# Shaping a minibinder for ribonuclease VapC

The target was the bacterial ribonuclease VapC: MKLQKIVVDTSVIVKWLVTDNELYVNKAQQLLKDAIKGKITLLAPSLARYELGNSIVKRKMELPFAFDALATSYKAPVNFINETEDLALLTYRIAHEYGITYYDASFIALAREEGDVLITDNPKHQAKIKEVKVVALKDY

The starting minibinder was: MKYSKAELIAEVAKVLKRISKEIPNEDTEKVAEEPERVMPVYDDDDDIIYVWFFGRLYEYDVETKRLKER

Modelled complex:
């Protein structure tokens, strides 16, 4: 049986690492449980590692908790995918067409080329993009 | 869910204390004192709590109390 490939954005991954009154934590936990049990495959562009690090920095967490969160992010069951030339060109086309950042477009491009769906905590700008199915975390 | 949030946090606290005793340092001890800041994954099918702690994944069998690094 072919496993569903789900691209998650950084907002979803962060919910596994920090407990600062986030919404839909139960849905984030279900994604993680399903991945641990081998029911789905989780993907993200490698850029997400830097966004995660920066998100931790912005929270000004005490070092023990920041180190725990950061180390844990490296063991989360997410396959971080390096950009290829083909992905970069697609990413730029999406960013150009929809007037979004290259960074935001990279998640969409990955979902189109390697995944089945993009899951995000806040699908404001992504919901209008026709190239990929976008699902809000709350709807998982 | 078989366990309430408070019950789950209590089990996580026990797990983190066991782990931190094996890897004692100031950072691990501090995190272990605040189990509510750790986000466990509870598998109600197998009655297992998954806990990440400083990049290590632990499986805790709630019934047998067996703790194993995955």
């Amino acid at each position: 049986m072919k496993l569903q490939k789900i691209v998650v954005d950084t907002s979803v991954i962060v919910k596994w690492l920090v407990t600062d009154n986030e919404l839909y934590v139960n849905k984030a936990q279900q994604l993680l449980k399903d991945a641990i049990k081998g029911k789905i495959t989780l993907l993200a562009p490698s850029l997400a590692r830097y966004e995660l690090g920066n998100s931790i920095v912005k929270r000004k967490m005490e070092l023990p908790f920041a180190f725990d969160a950061l180390a844990t992010s490296y063991k989360a069951p997410v396959n971080f995918i390096n950009e290829t030339e083909d992905l970069a060109l697609l990413t730029y086309r999406i960013a150009h067409e929809y007037g979004i950042t290259y960074y935001d477009a990279s998640f969409i491009a990955l979902a189109r080329e390697e995944g089945d769906v993009l899951i995000t905590d806040n699908p404001k700008h992504q919901a209008k993009i026709k190239e990929v199915k976008v699902v809000a975390l709350k709807d998982y | 869910m078989k366990y309430s949030k408070a019950e789950l946090i209590a089990e996580v606290a026990k797990v983190l204390k066991r782990i931190s005793k094996e890897i004692p340092n100031e950072d691990t001890e501090k995190v272990a004192e605040e189990p509510e800041r750790v986000m466990p994954v509870y598998d109600d099918d197998d009655d297992i709590i998954y806990v990440w702690f400083f990049g290590r994944l632990y499986e805790y069998d709630v019934e047998t109390k067996r703790l194993k690094e995955r």

All structures and binding outcomes here came from computation, and none was measured.

## The loop near target Phe65 and the patch at Trp16

Round 1 was E34Q+E36Q. Binder Glu34 lay against target Phe65, near the like-charged Glu62, while binder Glu36 only grazed target Thr19. Here the pair kept predicted binding steady and was not adopted. Gln34 retained the Phe65 contact without the charge conflict, suggesting that the repulsion had cost little.

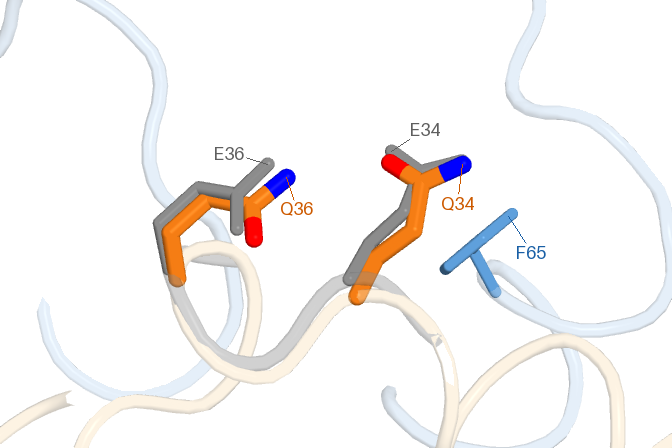
E34Q+E36Q near target Phe65, with old side chains gray, new ones orange and target residues blue. Here and below, any dashes link polar atoms that lie close in one sampled model; some don't hold up in repeat predictions, and the text doesn't count them.

Round 2 tried M39F+F54K. Binder Met39 nestled among target Lys15, Trp16, Val25 and Gln29; binder Phe54 covered target Phe67 and Asp68. The pair likely disfavored complex formation, according to the model. No reliable pose emerged, so either a rigid ring replacing flexible methionine or a charge replacing an aromatic could have been responsible.

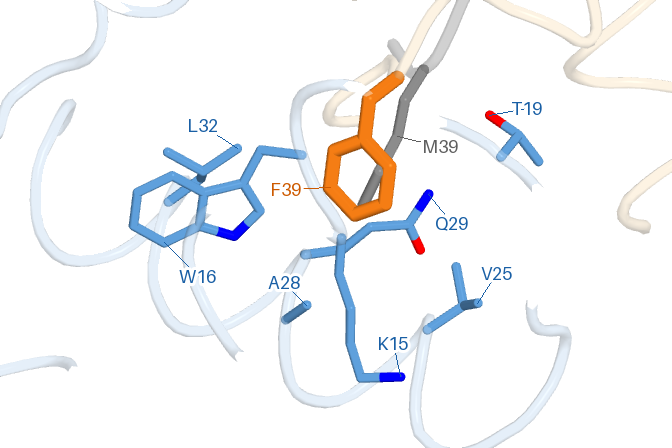
M39F among target Lys15, Trp16, Val25, Gln29 and Leu32.

Round 3 was V31I+E34P. Val31, on the binder's second helix, sat against target Pro64, Phe65 and Asp68, with binder Glu34 also on Phe65. Checked in silico, this looked like a large downgrade. The binder could not be placed with confidence. Extra bulk or proline's backbone restriction may have disturbed the fit.

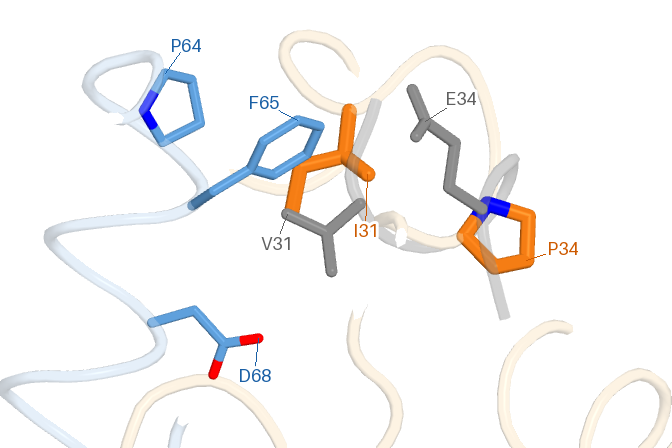
V31I+E34P beside target Pro64, Phe65 and Asp68.

## The target helix around Asp68 and Thr72

Round 4 made F53E on the binder's second strand, where Phe53 only brushed target Asp68 and Thr72. Here the replacement lowered predicted binding. Glu53 brought a negative charge against Asp68. Although new hydrogen bonds reached Thr72, binder Phe54 lost target Phe67 and binder Met39 lost target Trp16. The ring may have been supporting its neighbors.

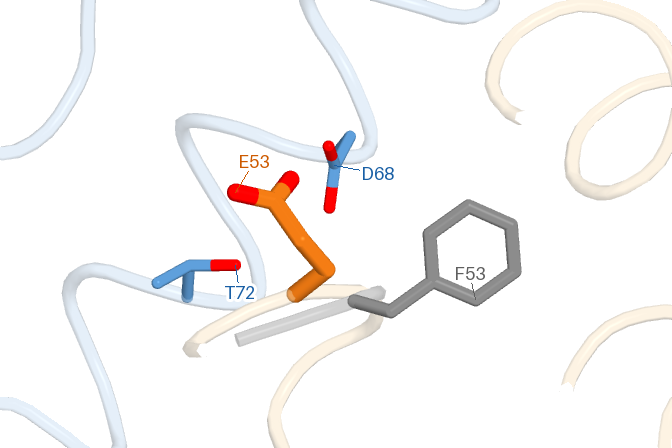
F53E beside target Asp68 and Thr72.

Round 5 combined K30R+R37E. Binder Lys30 touched target Pro64, and binder Arg37 lay on target Phe65 with a salt bridge to Glu62. The computed result was that the pair likely left complex formation unaffected, and it was set aside. Arg30 took over the bridge, while Glu37 stayed on Phe65 and hydrogen-bonded to target Thr19. Relocating the positive charge seemed an even trade.

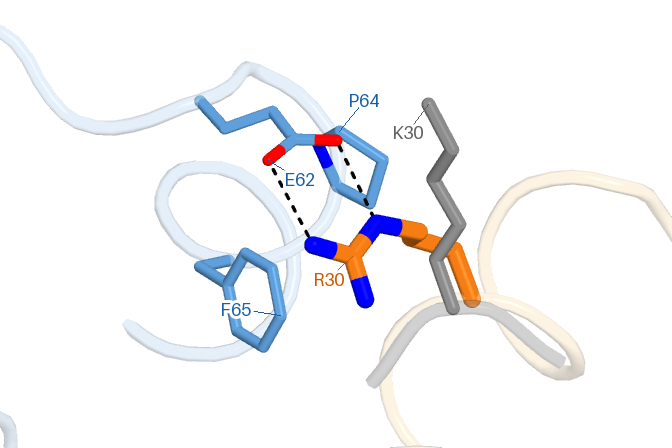
K30R with target Glu62, Pro64 and Phe65.

Round 6 was W52F. Trp52, on the binder's second strand, contacted target Leu32, Ile36, Thr72, Lys75 and Pro77. In silico, it looked like a major upgrade and became the working design. Phe52 held a similar position, touching Ala76 in place of Pro77, and binder Leu57 now reached target Lys75. The smaller ring probably fitted this largely nonpolar site better, letting the sheet settle.

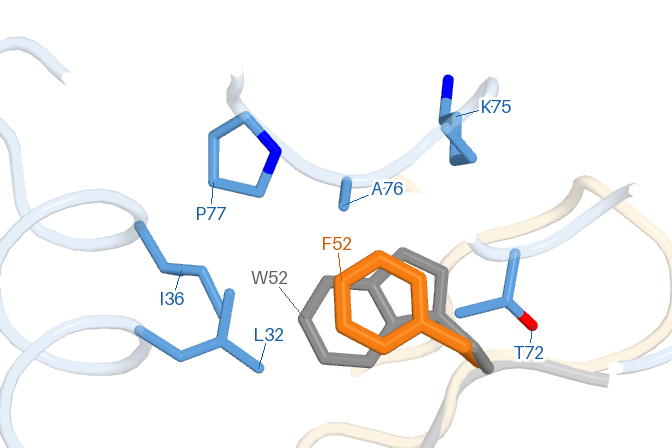
W52F amid target Leu32, Ile36, Thr72, Lys75, Ala76 and Pro77.

Round 7 introduced G55Y in a binder loop, where Gly55 skimmed target Ala71, Thr72 and Lys75. Here the replacement reduced predicted binding. Tyr55 did pack against target Ala71 and Tyr74, but glycine allows backbone angles that other residues resist, and the turn may have needed them.

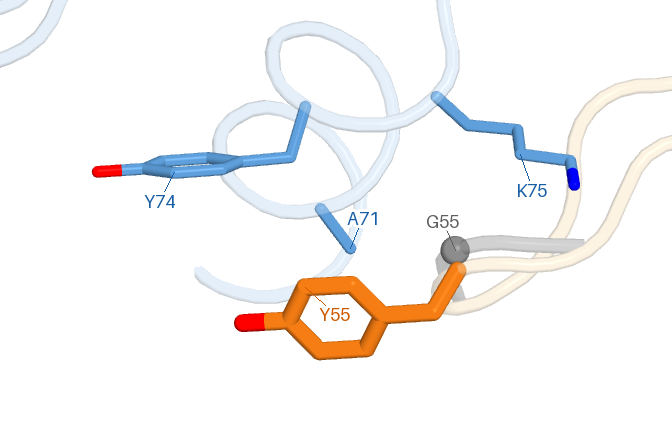
G55Y near target Ala71, Tyr74 and Lys75.

Round 8 tested V31I alone, at the binder valine facing target Pro64, Phe65 and Asp68. The model indicated that it likely disfavored complex formation. Ile31 touched the same residues, so the contacts offered no explanation; perhaps valine already filled the available space.

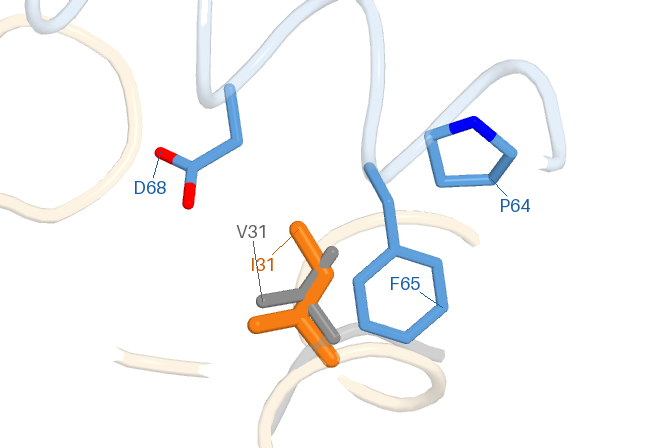
V31I against target Pro64, Phe65 and Asp68.

## The binder's sheet and target Gln29 to Lys37

Round 9 was V38A+L57F. Binder Val38 had only glancing contact with target Thr19 and Asp68, and Leu57, on the third strand, rested on target Lys75. Checked computationally, the pair looked like a wash and was not kept. Ala38 made no lasting contact. Phe57 added target Ile36, but binder Phe52 lost target Leu32 and binder Arg70 lost its hydrogen bond to Ile36's backbone, possibly cancelling the gain.

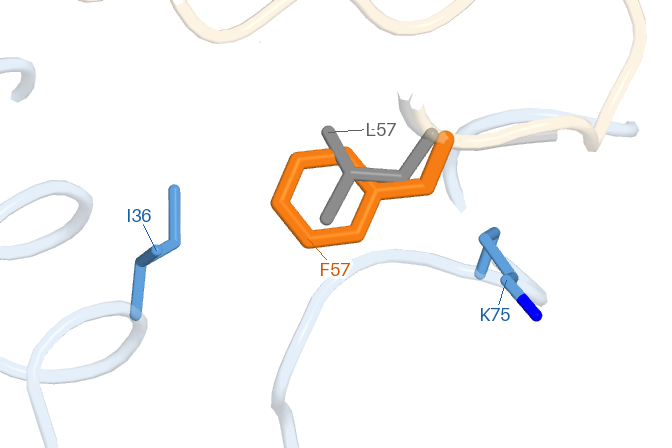
L57F with target Ile36 and Lys75.

Round 10 tried R37L+V41Y. Binder Arg37 leaned on target Phe65, and Val41, on the first strand, on target Leu32 and Lys33. Here the replacements cut predicted binding sharply. Leu37 still touched Phe65, but Tyr41 exchanged Leu32 for Gln29, and binder Phe52 lost target Ile36. New salt bridges did not compensate. The bulky ring may have pried the sheet away, though R37L could also have contributed.

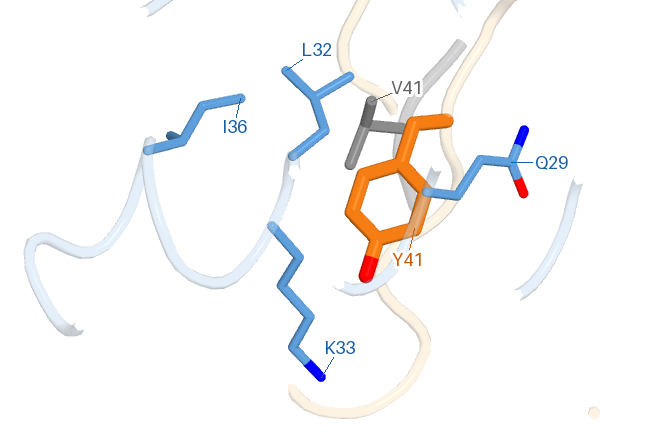
V41Y beside target Gln29, Leu32, Lys33 and Ile36.

Round 11 made D43Y. Binder Asp43 lay against target Lys33 and Lys37, forming a salt bridge with the latter. By prediction, the replacement likely hindered complex formation. Tyr43 turned toward target Gln29 and Gln30 and made a backbone hydrogen bond with Lys33. The bridge was gone, suggesting that this lysine-rich spot suited an acid better than a ring.

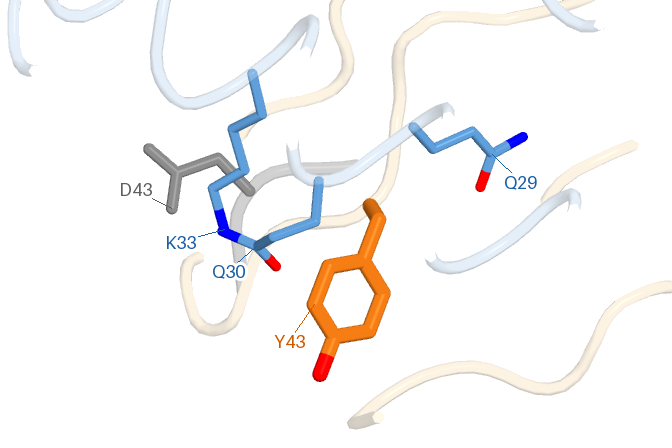
D43Y near target Gln29, Gln30 and Lys33, with the old binder laid onto the new pose.

## From target Pro64 across to Ile36

Round 12 paired V31N+G55W. Binder Val31 packed against target Pro64, Phe65 and Asp68, while binder Gly55 lightly touched target Ala71, Thr72 and Lys75. In silico, this looked like a severe downgrade. No dependable pose was found. A polar amide on a greasy patch and a large ring in the glycine turn were both plausible causes.

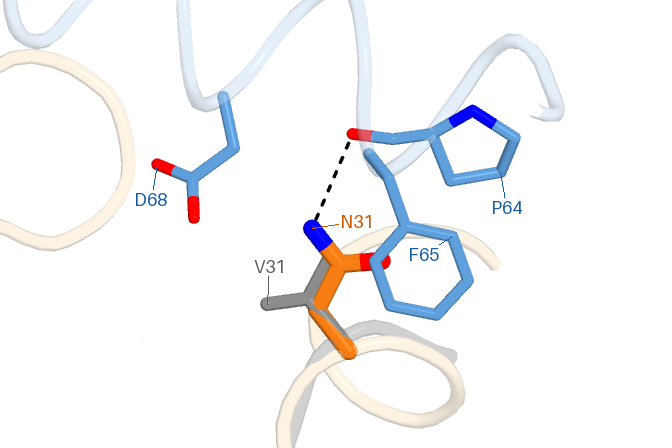
V31N by target Pro64, Phe65 and Asp68.

Round 13 was F53N, replacing a binder ring that scarcely reached target Asp68. Here predicted binding fell. Asn53 remained just as marginal, while binder Phe52 lost target Leu32 and binder Phe54 gained target Pro64. Since neutral asparagine suffered as glutamate had, charge was probably not the whole story; Phe53 may have braced the binder's own fold.

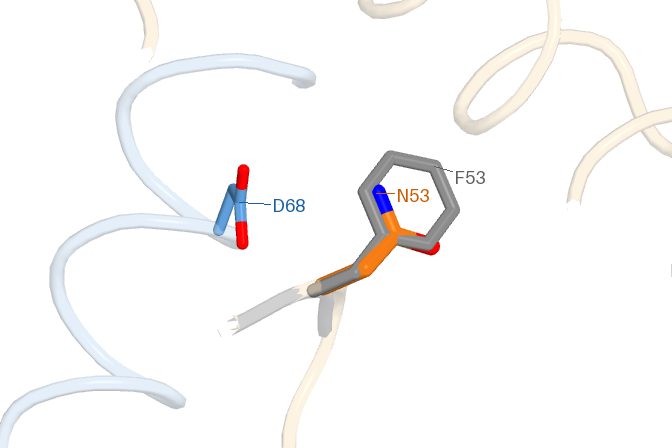
F53N next to target Asp68.

Round 14 tried Y50L on the second strand, where binder Tyr50 rested on target Ile36. The calculation suggested that it strongly disfavored complex formation. The complex had no trustworthy pose. Leucine is hydrophobic too, so the site may have needed tyrosine's reach, flat face or hydroxyl.

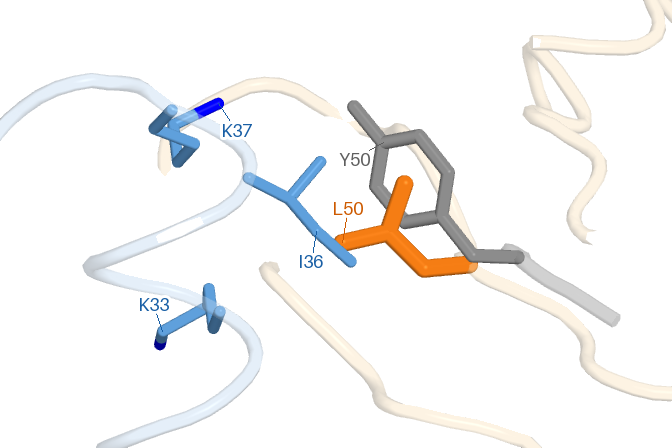
Y50L near target Lys33, Ile36 and Lys37.

## The first strand and the flanking target patches

Round 15 was P40S+D45E. Binder Pro40 made a backbone hydrogen bond with target Gln29, and binder Asp45 hardly reached target Lys37. Checked in silico, the pair looked like a large upgrade and became the working design, with W52F retained. Ser40 hydrogen-bonded to target Asn21 through both backbone and side chain, and Glu45 formed a salt bridge with Lys37.

More of the binder engaged that target loop as well: Lys5 paired with Glu22, Ile9 met Leu23, and Glu36 bonded backbone to backbone with Asn21. Serine offers an amide hydrogen and a hydroxyl that proline lacks, and glutamate reaches farther than aspartate. Both could have helped, but neither was tested alone.

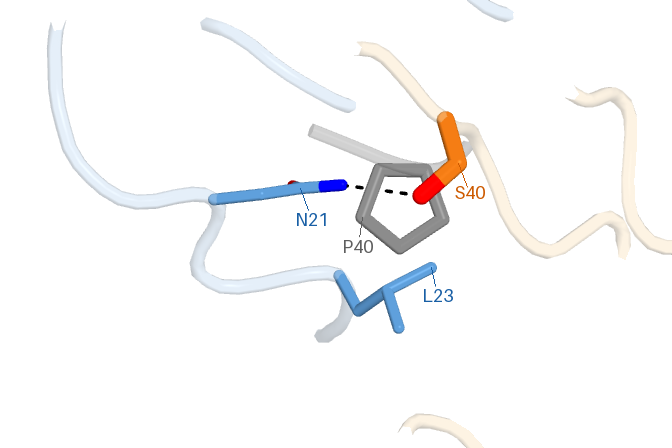
P40S with target Asn21 and Leu23.

Round 16 combined V31Y+Y50V. Binder Val31 still faced target Pro64, Phe65 and Asp68, and binder Tyr50 covered target Ile36. Here the pair lowered predicted binding steeply. Tyr31 hydrogen-bonded to the backbone of Pro64 and Phe65, but binder Lys30 and Glu34 lost their packing there. Val50 still touched Ile36. Crowding at one site, reduced coverage at the other, or both may have been to blame.

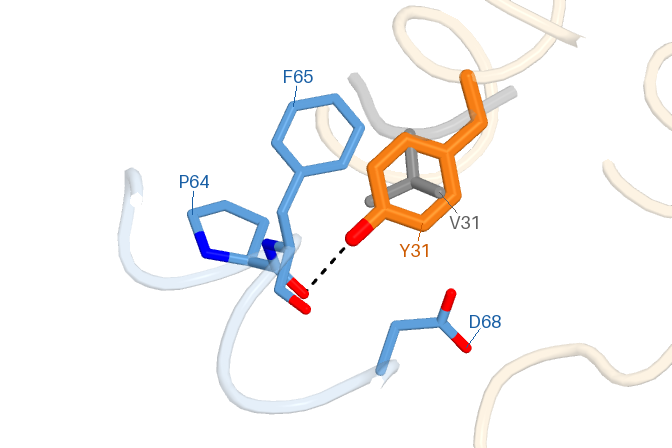
V31Y against target Pro64, Phe65 and Asp68.

Round 17 was Y42D+E45D. Binder Tyr42 grazed target Leu23, Gln29 and Lys33, while binder Glu45 bridged to target Lys37. The pair was predicted to strongly disfavor complex formation. The pose shifted and Asp42 made no stable contact. Asp45 kept the bridge, yet the binder's Lys5, Ile9 and Glu36 lost their hold on the target's Asn21 loop. Tyr42 may have supported that arrangement, although the replacements were not separated.

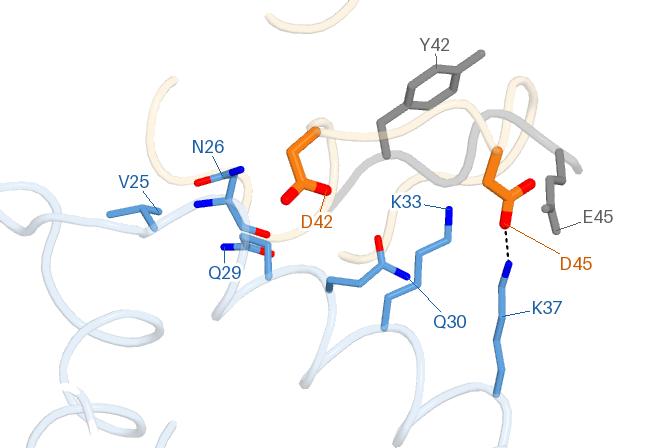
Y42D+E45D near target Gln29, Lys33 and Lys37, with the old binder laid onto the new pose.

## What the predictions favor against VapC

The best design carried P40S+D45E+W52F and was predicted to bind far better than the start, with a confidently modelled interface: MKYSKAELIAEVAKVLKRISKEIPNEDTEKVAEEPERVMSVYDDEDDIIYVFFFGRLYEYDVETKRLKER

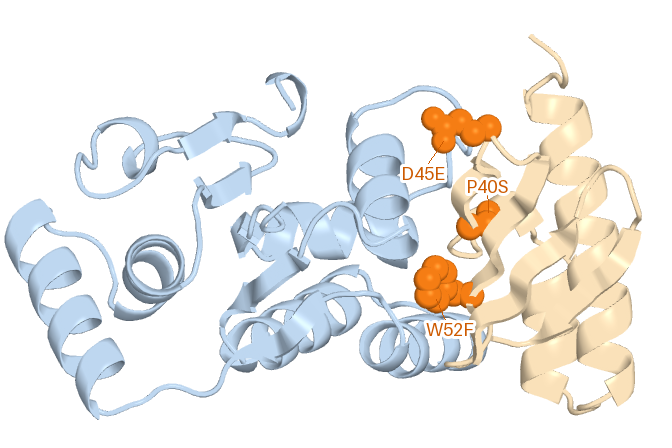
The final complex, with the target pale blue, the binder pale orange and side chains differing from the start as orange spheres.

The predictions favored closely fitted nonpolar side chains on the binder: phenylalanine rather than tryptophan at 52, between target Ile36 and Thr72; tyrosine at 50 on Ile36; and valine at 31 against target Pro64 and Phe65. Binder Met39, Val41 and Phe54 completed the packing, though they were only ever replaced in pairs with other changes.

At the edges, the models favored acids at binder positions 43 to 46, facing target Lys33 and Lys37, and Ser40 bonding to target Asn21, introduced together with Glu45. Rearranging charges near target Glu62 made little predicted difference.

The replacements to avoid, by these predictions, were added bulk at binder positions 31 and 55, a small aliphatic residue at 50, loss of the acid at 43, and polar substitutes for Phe53. That ring, and possibly Tyr42, appeared to matter despite hardly touching the target.